The target is the nitrogen fixation NifU-like protein from Microbacteriaceae.

Target sequence: MSLEALYQELLLDHSKRPRGKHLADEEGRTATSHQHNPVCGDDVTLRVRVSSDGDTIRDVTWEGAGCSVSQASASMLTELVEGMPRGEAVALIDGFRTALRSRGEIPLDEDVYLDAAALSGVSRYVARVKCAMLAWVALEDALARA

Starting binder, the first template: RLEFYREFFRVVLRLMRRAARFGDAERFRFALFLFRAAIDDFRRGDGRDRELRREIAAQRREARRLGERLARQ

Predicted complex (target, then binder):
């Protein structure tokens, strides 16, 4: 029984039963980002809804086509940032990018990234890094405009 | 070694919560199997840490509550 095997089960579960894969209506203070990975053809349309004062993420919803890694990553991101302060989410995205571009040198802390820590192993596979990052880039863009 | 068990137990419990959220009894039973297998492994190895034993007891109670809620769906 290995932790790696358990993380693979989490990835599978998120790709099969994604959280937030139903683009919500533009209600309240929102922004939408469209991102496309030209290498693999993955795309995401992601919408963030924030509190009226702009300080807190209410929810993140999305739609799009992509590989299991990009789908699972979007699902994990949705669960992770719901209810999170905007500034904390921005810092989380920066840390995620750094870890995924580290070629395995910087792991994702499970206490911080929860289910998204399952994506730590992706950094060893350069082609998969873009898949895992797609929704996180979309959220960063949307938060900058919300 | 203790961090491995703590992380493993936290992760498998989140898998159980997702299975219960989606009403997936088969997935829940699989996650519960993994949870029980990890407890047995901990007990066969270094199962003497009293703090981790208390955490496991609390997590077993949560697993039971999740299973009961799933059965009522």
């Amino acid at each position: 029984m290995s932790l790696e095997a358990l993380y693979q089960e989490l990835l599978l579960d998120h790709s099969k039963r994604p959280r937030g894969k139903h683009l919500a209506d533009e209600e309240g203070r929102t922004a939408t980002s469209h991102q496309h990975n030209p290498v693999c053809g993955d795309d995401v349309t992601l919408r963030v809804r924030v509190s009226s004062d702009g300080d807190t993420i209410r929810d993140v919803t999305w739609e799009g086509a992509g590989c299991s890694v990009s789908q699972a990553s979007a699902s994990m991101l949705t669960e992770l940032v719901e209810g999170m302060p905007r500034g904390e989410a921005v810092a989380l995205i920066d840390g995620f990018r750094t870890a995924l571009r580290s070629r395995g040198e910087i792991p994702l802390d499970e206490d911080v990234y929860l289910d998204a820590a399952a994506l730590s192993g992706v950094s060893r596979y350069v082609a998969r890094v873009k898949c895992a990052m797609l929704a996180w880039v979309a959220l960063e863009d949307a938060l900058a405009r919300a | 070694r203790l961090e491995f068990y703590r992380e493993f137990f936290r992760v498998v419990l989140r898998l159980m919560r997702r299975a219960a959220r989606f009403g997936d009894a088969e997935r829940f039973r699989f996650a519960l199997f993994l949870f029980r297998a990890a407890i047995d492994d901990f007990r066969r190895g270094d199962g003497r840490d009293r703090e981790l034993r208390r955490e496991i007891a609390a997590q077993r109670r949560e697993a039971r509550r999740l299973g009961e809620r799933l059965a009522r769906q």

All structures and binding outcomes here are a computer model's predictions, not measurements.

## Variant 1: E7R

Does E7R, in the binder's first helix, make a better binder than the template?

Prediction: No, it makes a far poorer one. E7 hydrogen-bonds to target Y7 and rests against target L3 and E110. Arginine still touches the latter two and removes a pairing of like charges, but the hydrogen bond disappears. Binder R10 and V11 also lose their contacts with target E110, and these losses probably outweigh any relief from repulsion.

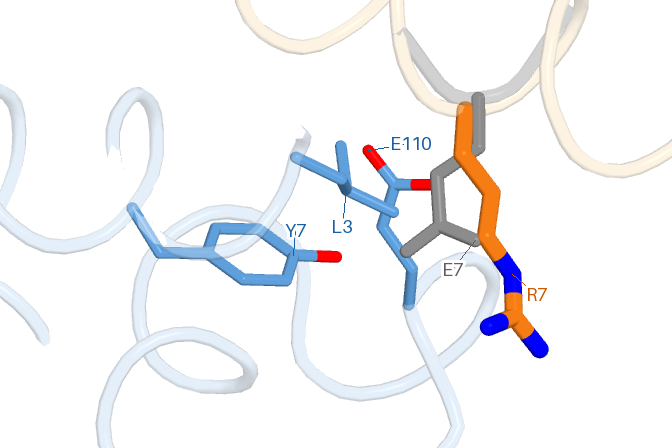
E7R, with the old side chain in gray, the new one in orange, and target L3, Y7 and E110 in blue. In every panel, a dashed line is a polar contact in that particular model; the text follows the consensus of the predictions, so the two can differ.

## Variant 2: R14N

Is the binder worse than the template after R14N in helix 1?

Prediction: Yes, it is expected to bind much worse. R14 forms salt bridges with target E110 and D115 and lies against target L114. With asparagine, the model cannot place the binder reliably. A short, neutral side chain presumably lacks the reach and charge to hold both carboxylates.

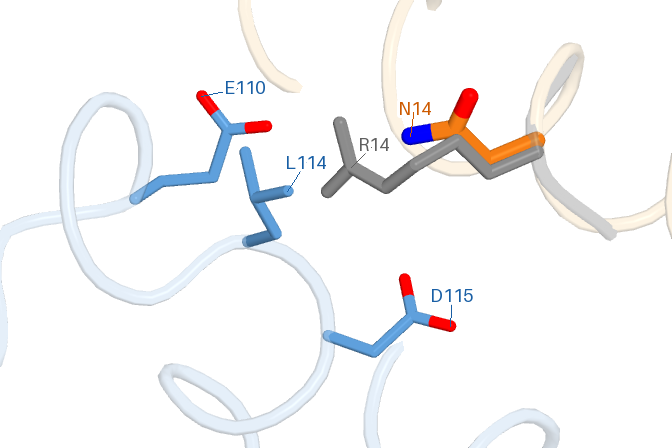
R14N laid onto the template's pose, with target E110, L114 and D115.

## Variant 3: A37V

What is the verdict on A37V, in the binder's second helix?

Prediction: It is strongly detrimental. A37 only grazes target M1, yet the valine variant has no dependable binding arrangement. So slight a contact does not explain the loss, although valine is bulkier than alanine and generally less suited to a helix.

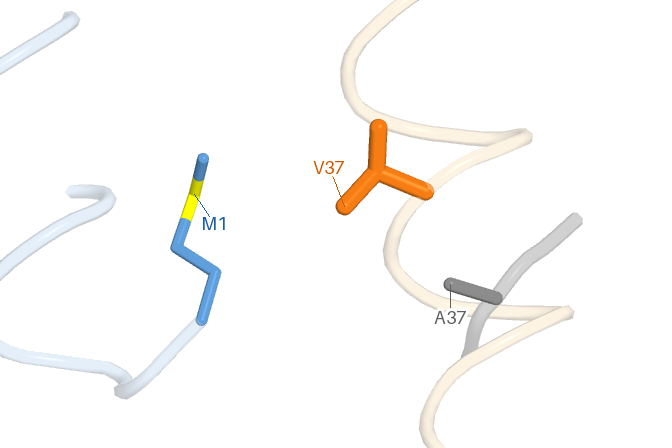
A37V beside target M1.

## Variant 4: R18V

After R18V in helix 1, does the binder attach better than before?

Prediction: No, its modelled attachment is far weaker. R18 makes salt bridges to target D13 and E79, leans on target H14 and hydrogen-bonds to the backbone of target R17. Valine leaves the binder's placement uncertain, probably because a small hydrocarbon side chain can replace none of those polar links.

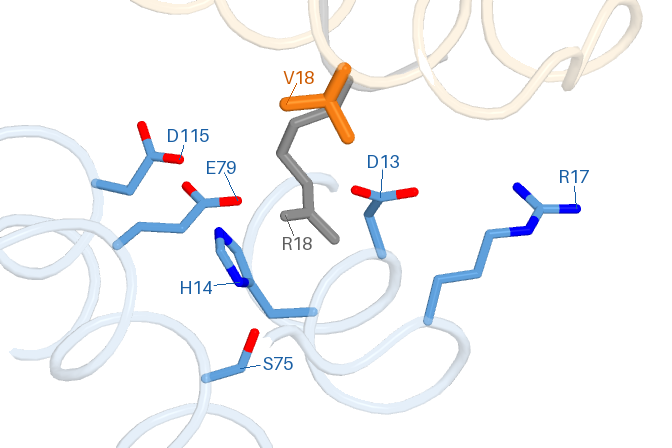
R18V overlaid on the template's pose, with target D13, H14, R17 and E79.

## Variant 5: F22Y

Does F22Y, late in helix 1, hurt or help binding?

Prediction: It helps computed binding, and this variant becomes the template. Both rings lie against target R17, a loop residue whose flat, charged end suits an aromatic partner. Nearby, binder R18 gains a hydrogen bond to target H14, so part of the benefit of the added hydroxyl may be indirect.

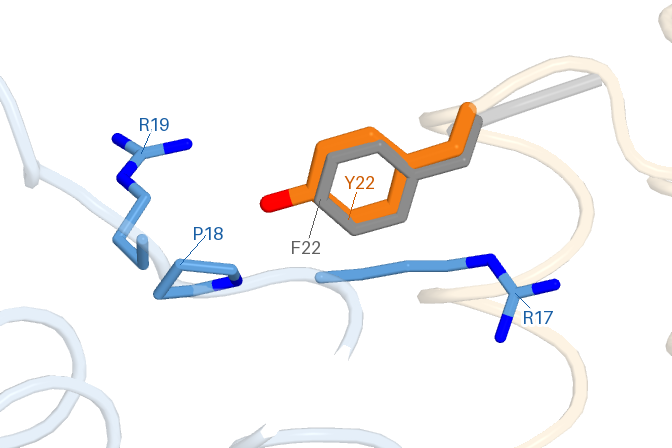
F22Y beside target R17, P18 and R19.

## Variant 6: F30R

What happens to binding with F30R in helix 2?

Prediction: It gets much weaker in the model. F30 sits against target E9. Arginine could in principle pair with that glutamate, but no trustworthy complex emerges. The ring may supply packing, against the target or within the binder, that a flexible, charged chain cannot.

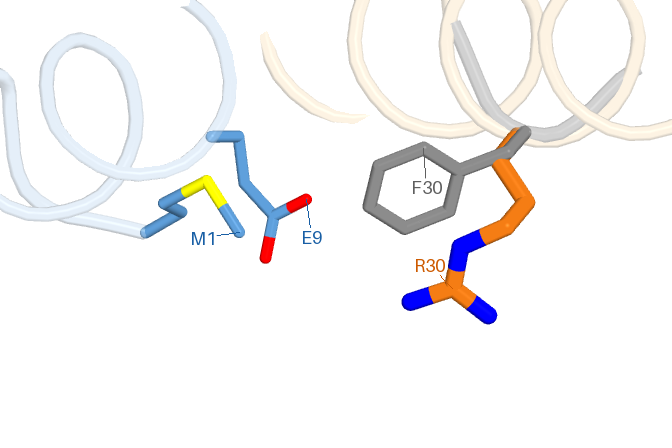
F30R laid onto the template's pose, with target M1 and E9.

## Variant 7: R18Y

Is the R18Y version a better binder than the template?

Prediction: No, it is predicted to be much poorer. In the template, R18 ties helix 1 to target D13, H14, R17 and E79. Tyrosine is large and can donate a hydrogen bond, yet the binder finds no convincing position. Bulk and a hydroxyl apparently cannot stand in for arginine's charged guanidinium group.

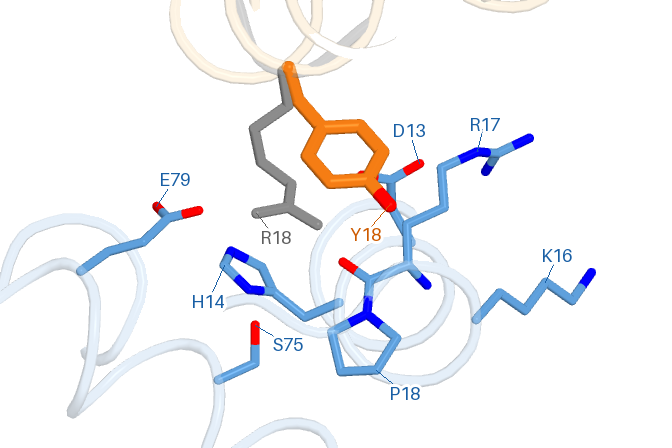
R18Y superimposed on the template's pose, with target D13, H14, R17 and E79.

## Variant 8: F4Y

Does F4Y, near the start of helix 1, leave the binder worse than the template?

Prediction: No, it is expected to bind better. In the template, F4 only brushes target M1 and L3. Tyrosine settles against L3 and hydrogen-bonds to its backbone, which plausibly secures this end of the helix. The template now carries both F4Y and F22Y.

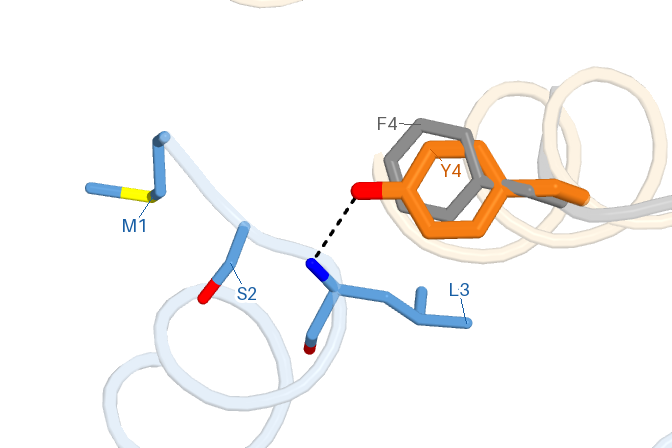
F4Y beside target M1, S2 and L3.

## Variant 9: V12E

What is the verdict on V12E in helix 1?

Prediction: It is highly detrimental. V12 makes a hydrophobic contact with target L6, and with glutamate the model reaches no reliable complex. The likely cost is pressing a carboxylate against leucine, where it would shed water without gaining a charged partner.

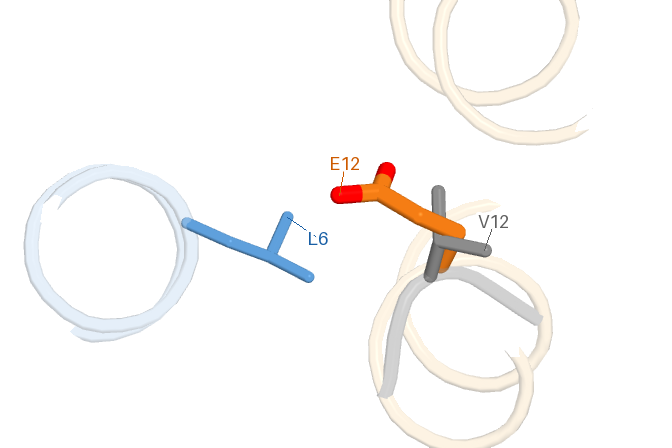
V12E laid onto the template's pose, with target L6.

## Variant 10: R27E

With R27E in helix 2, does the binder attach better than before?

Prediction: No, it is modelled as attaching far less well. R27 forms salt bridges with target E9 and D13, a turn apart on a helix. The variant cannot be placed with confidence, which is consistent with the charge reversal turning attraction to these acids into repulsion.

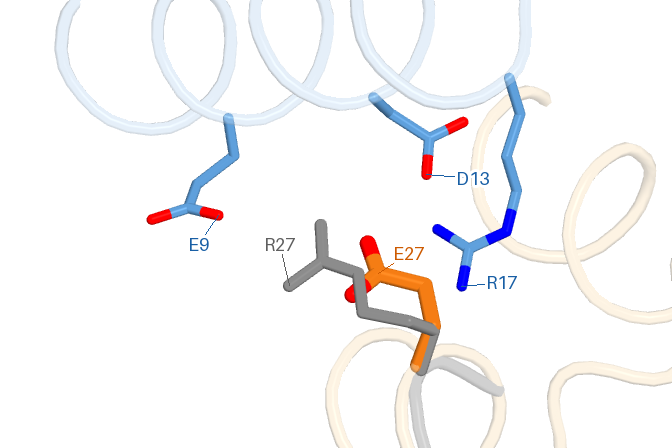
R27E overlaid on the template's pose, with target E9, D13 and R17.

## Variant 11: L15V

Does L15V in helix 1 hurt or help?

Prediction: It hurts computed binding badly. L15 lies against target D13, whereas valine touches target L10 instead, and binder V12 loses contact with target L6. Although both side chains are hydrophobic, valine is shorter and branches closer to the backbone, so the fit seems to depend on leucine's shape.

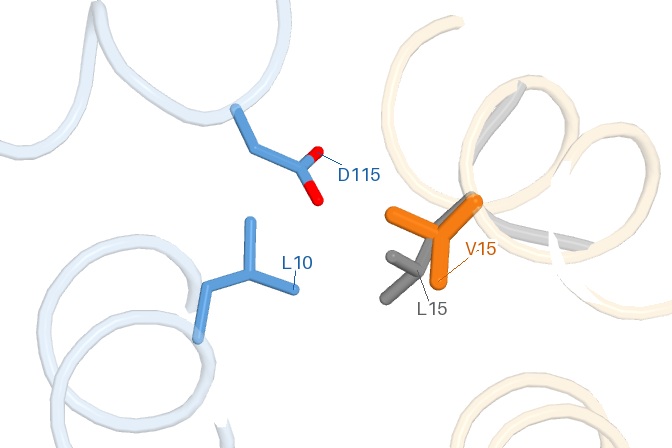
L15V with target L10 and D115, the old binder laid onto the new pose.

## Variant 12: Y22R

What happens to binding if helix 1 takes the Y22R mutation?

Prediction: Modelled binding weakens sharply. In the current template, Y22 both rests on target R17 and hydrogen-bonds to its backbone. Arginine yields no well-defined complex, perhaps because it removes the aromatic surface and sets one positive charge beside another.

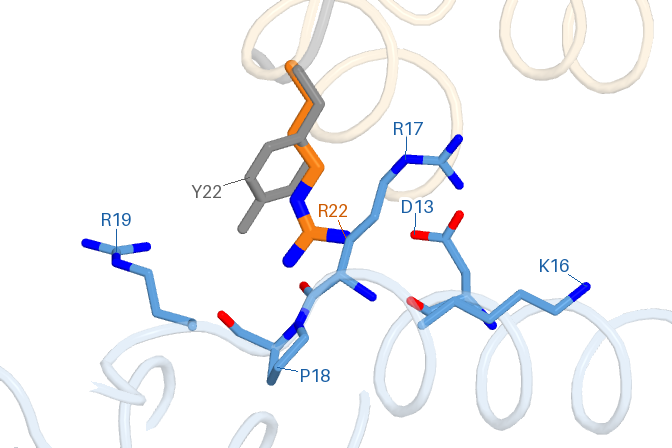
Y22R laid onto the template's pose, with target K16, R17, P18 and R19.

## Variant 13: L15H

Does L15H make a better binder than the template?

Prediction: No, it makes a far poorer one. Histidine keeps this helix 1 position against target D13 and also reaches target L10, while binder F30 trades target E9 for M1. These contacts do not clearly account for the drop, but a flat, polar ring may fit poorly in a space suited to leucine.

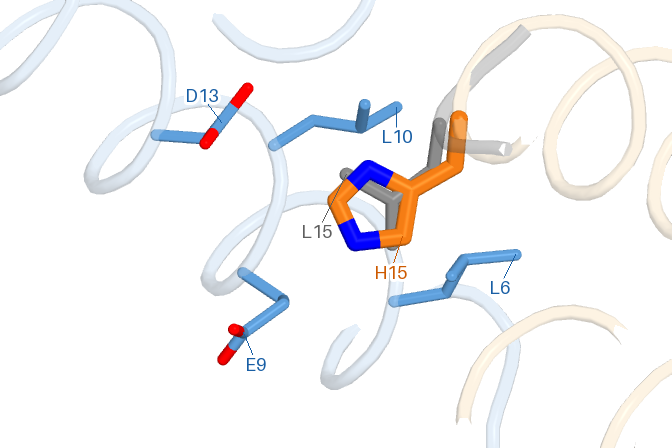
L15H among target L6, E9, L10 and D13.

## Variant 14: R18K

Is the binder worse than the template after R18K?

Prediction: Yes, it is expected to bind far worse. Lysine keeps the salt bridge to target E79, adds one to target D115 and touches target L10. However, it gives up arginine's links to target D13, H14 and R17 and sits near the like charge of target R19. Other contacts shift too, with binder L15 moving from target D13 to L10. Positive charge alone appears insufficient without arginine's spread of hydrogen-bond donors.

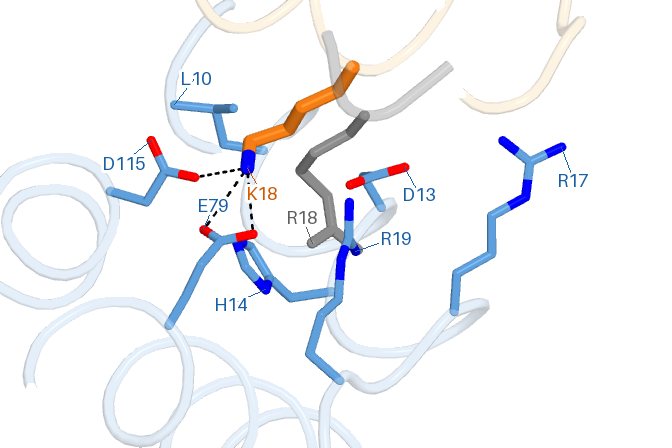
R18K among target L10, D13, H14, R17, R19, E79 and D115.

## Variant 15: R10H

What is the verdict on R10H in helix 1?

Prediction: It is neutral, and the template keeps R10. Arginine forms salt bridges with target E110 and D111, whereas histidine lies against E110 and hydrogen-bonds to it. Binder E7 gains packing with target Y7, and binder V12 leaves target L6. The new contacts may roughly make up for those lost.

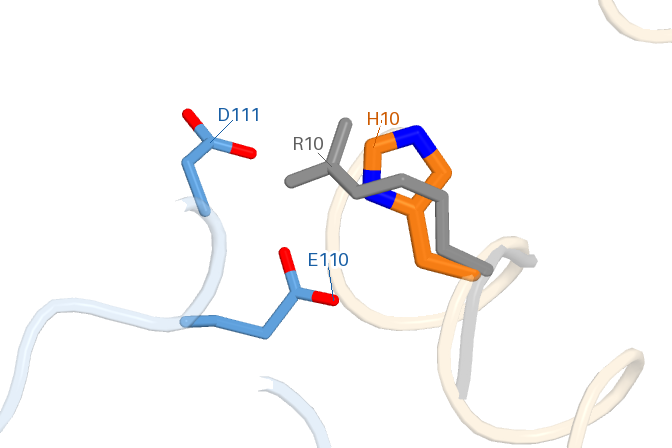
R10H beside target E110 and D111.

## Variant 16: R10L

After R10L, does the binder attach better than the template does?

Prediction: No, its computed attachment is much weaker. Leucine loses the salt bridges to target E110 and D111 and merely skims E110. Taken with the histidine result, this suggests that the position needs a polar link to the acidic patch, though not necessarily a full charge.

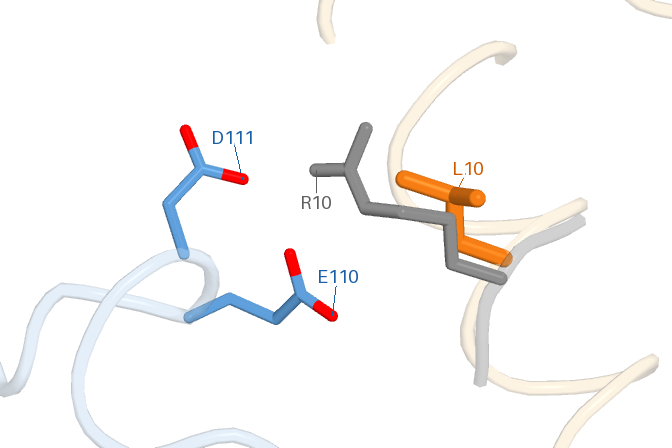
R10L beside target E110 and D111.

## Variant 17: R21E

Does R21E in helix 1 hurt or help binding?

Prediction: It greatly hurts modelled binding. R21 sits near target R19, another positive residue, but glutamate scarcely reaches R19 and forms no salt bridge. Binder F8 and L15 pick up contacts with target M1 and L10, respectively. The contacts leave the loss unexplained, though a less positive binder may be less attracted to this largely acidic surface.

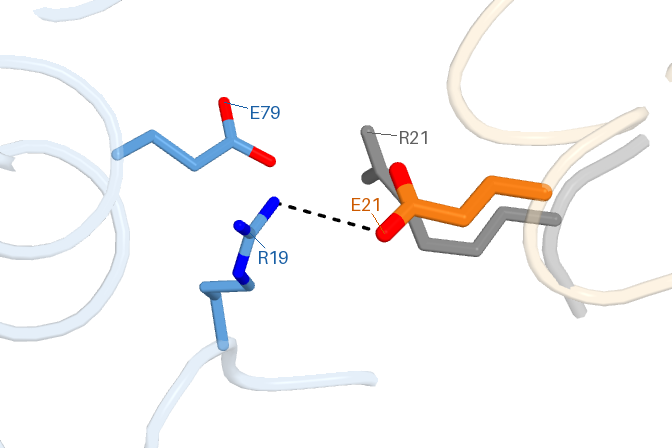
R21E with target R19 and E79.

## Variant 18: Y4I

What happens to binding with Y4I in helix 1?

Prediction: It is roughly unchanged in the model, and Y4 stays in the template. Isoleucine gives up tyrosine's packing and backbone hydrogen bond with target L3 and makes no consistent target contact, while binder F8 gains one with target S2. The hydrogen bond therefore looks dispensable, and it may not be the whole reason tyrosine outperforms phenylalanine.

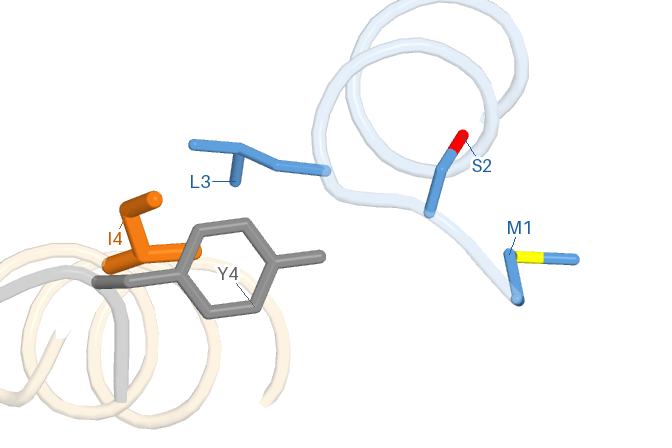
Y4I beside target M1, S2 and L3.

## Variant 19: D24Y

Does D24Y, in the loop between the binder's helices, give a better binder than the template?

Prediction: No, it gives a much poorer one. D24 forms a salt bridge with target R17, and with tyrosine the binder has no secure placement. Losing that charge pair is a likely cause, and the bulky ring may also disturb the loop.

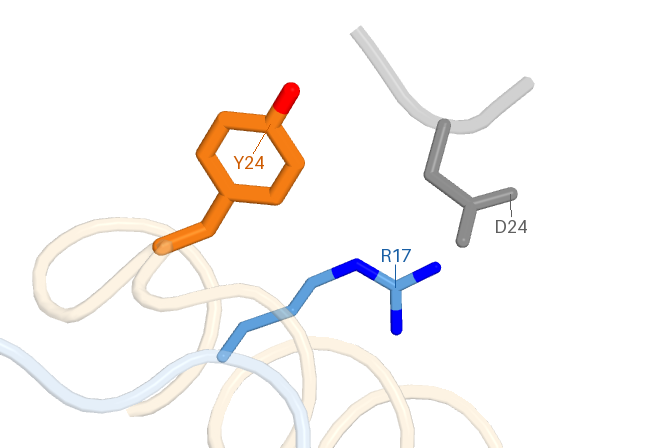
D24Y laid onto the template's pose, with target R17.

## What the target wants

The best design carries F4Y and F22Y and is predicted to bind far better than the starting binder.

Final sequence: RLEYYREFFRVVLRLMRRAARYGDAERFRFALFLFRAAIDDFRRGDGRDRELRREIAAQRREARRLGERLARQ

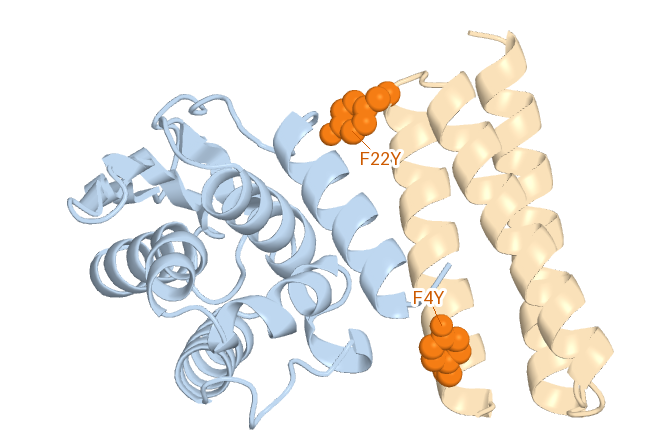
The final complex, with the target in pale blue, the binder in pale orange, and the side chains changed by F4Y and F22Y as orange spheres.

The predictions favor a binder that meets the target's acids with arginines: R14 for target E110 and D115, R18 for target D13 and E79, and R27 for target E9 and D13. At binder position 18, even lysine falls well short. Position 10, facing target E110, accepts arginine or histidine but not leucine.

Along the target helix from L3 to D13, the modelled interface relies on nonpolar binder residues, including V12, L15 and F30. Binder F8 and V11 pack there too but are untested, and binder E7 adds a hydrogen bond to target Y7. Target R17 is best met by tyrosine at binder position 22 and aspartate at 24. At binder position 4, tyrosine is favored over phenylalanine, and isoleucine does about as well as tyrosine.

The predictions disfavor putting charges at binder packing positions 12, 22 and 30, reshaping L15, or enlarging A37 to valine. They also argue against reversing binder E7 or R21 simply because a like charge lies nearby on the target.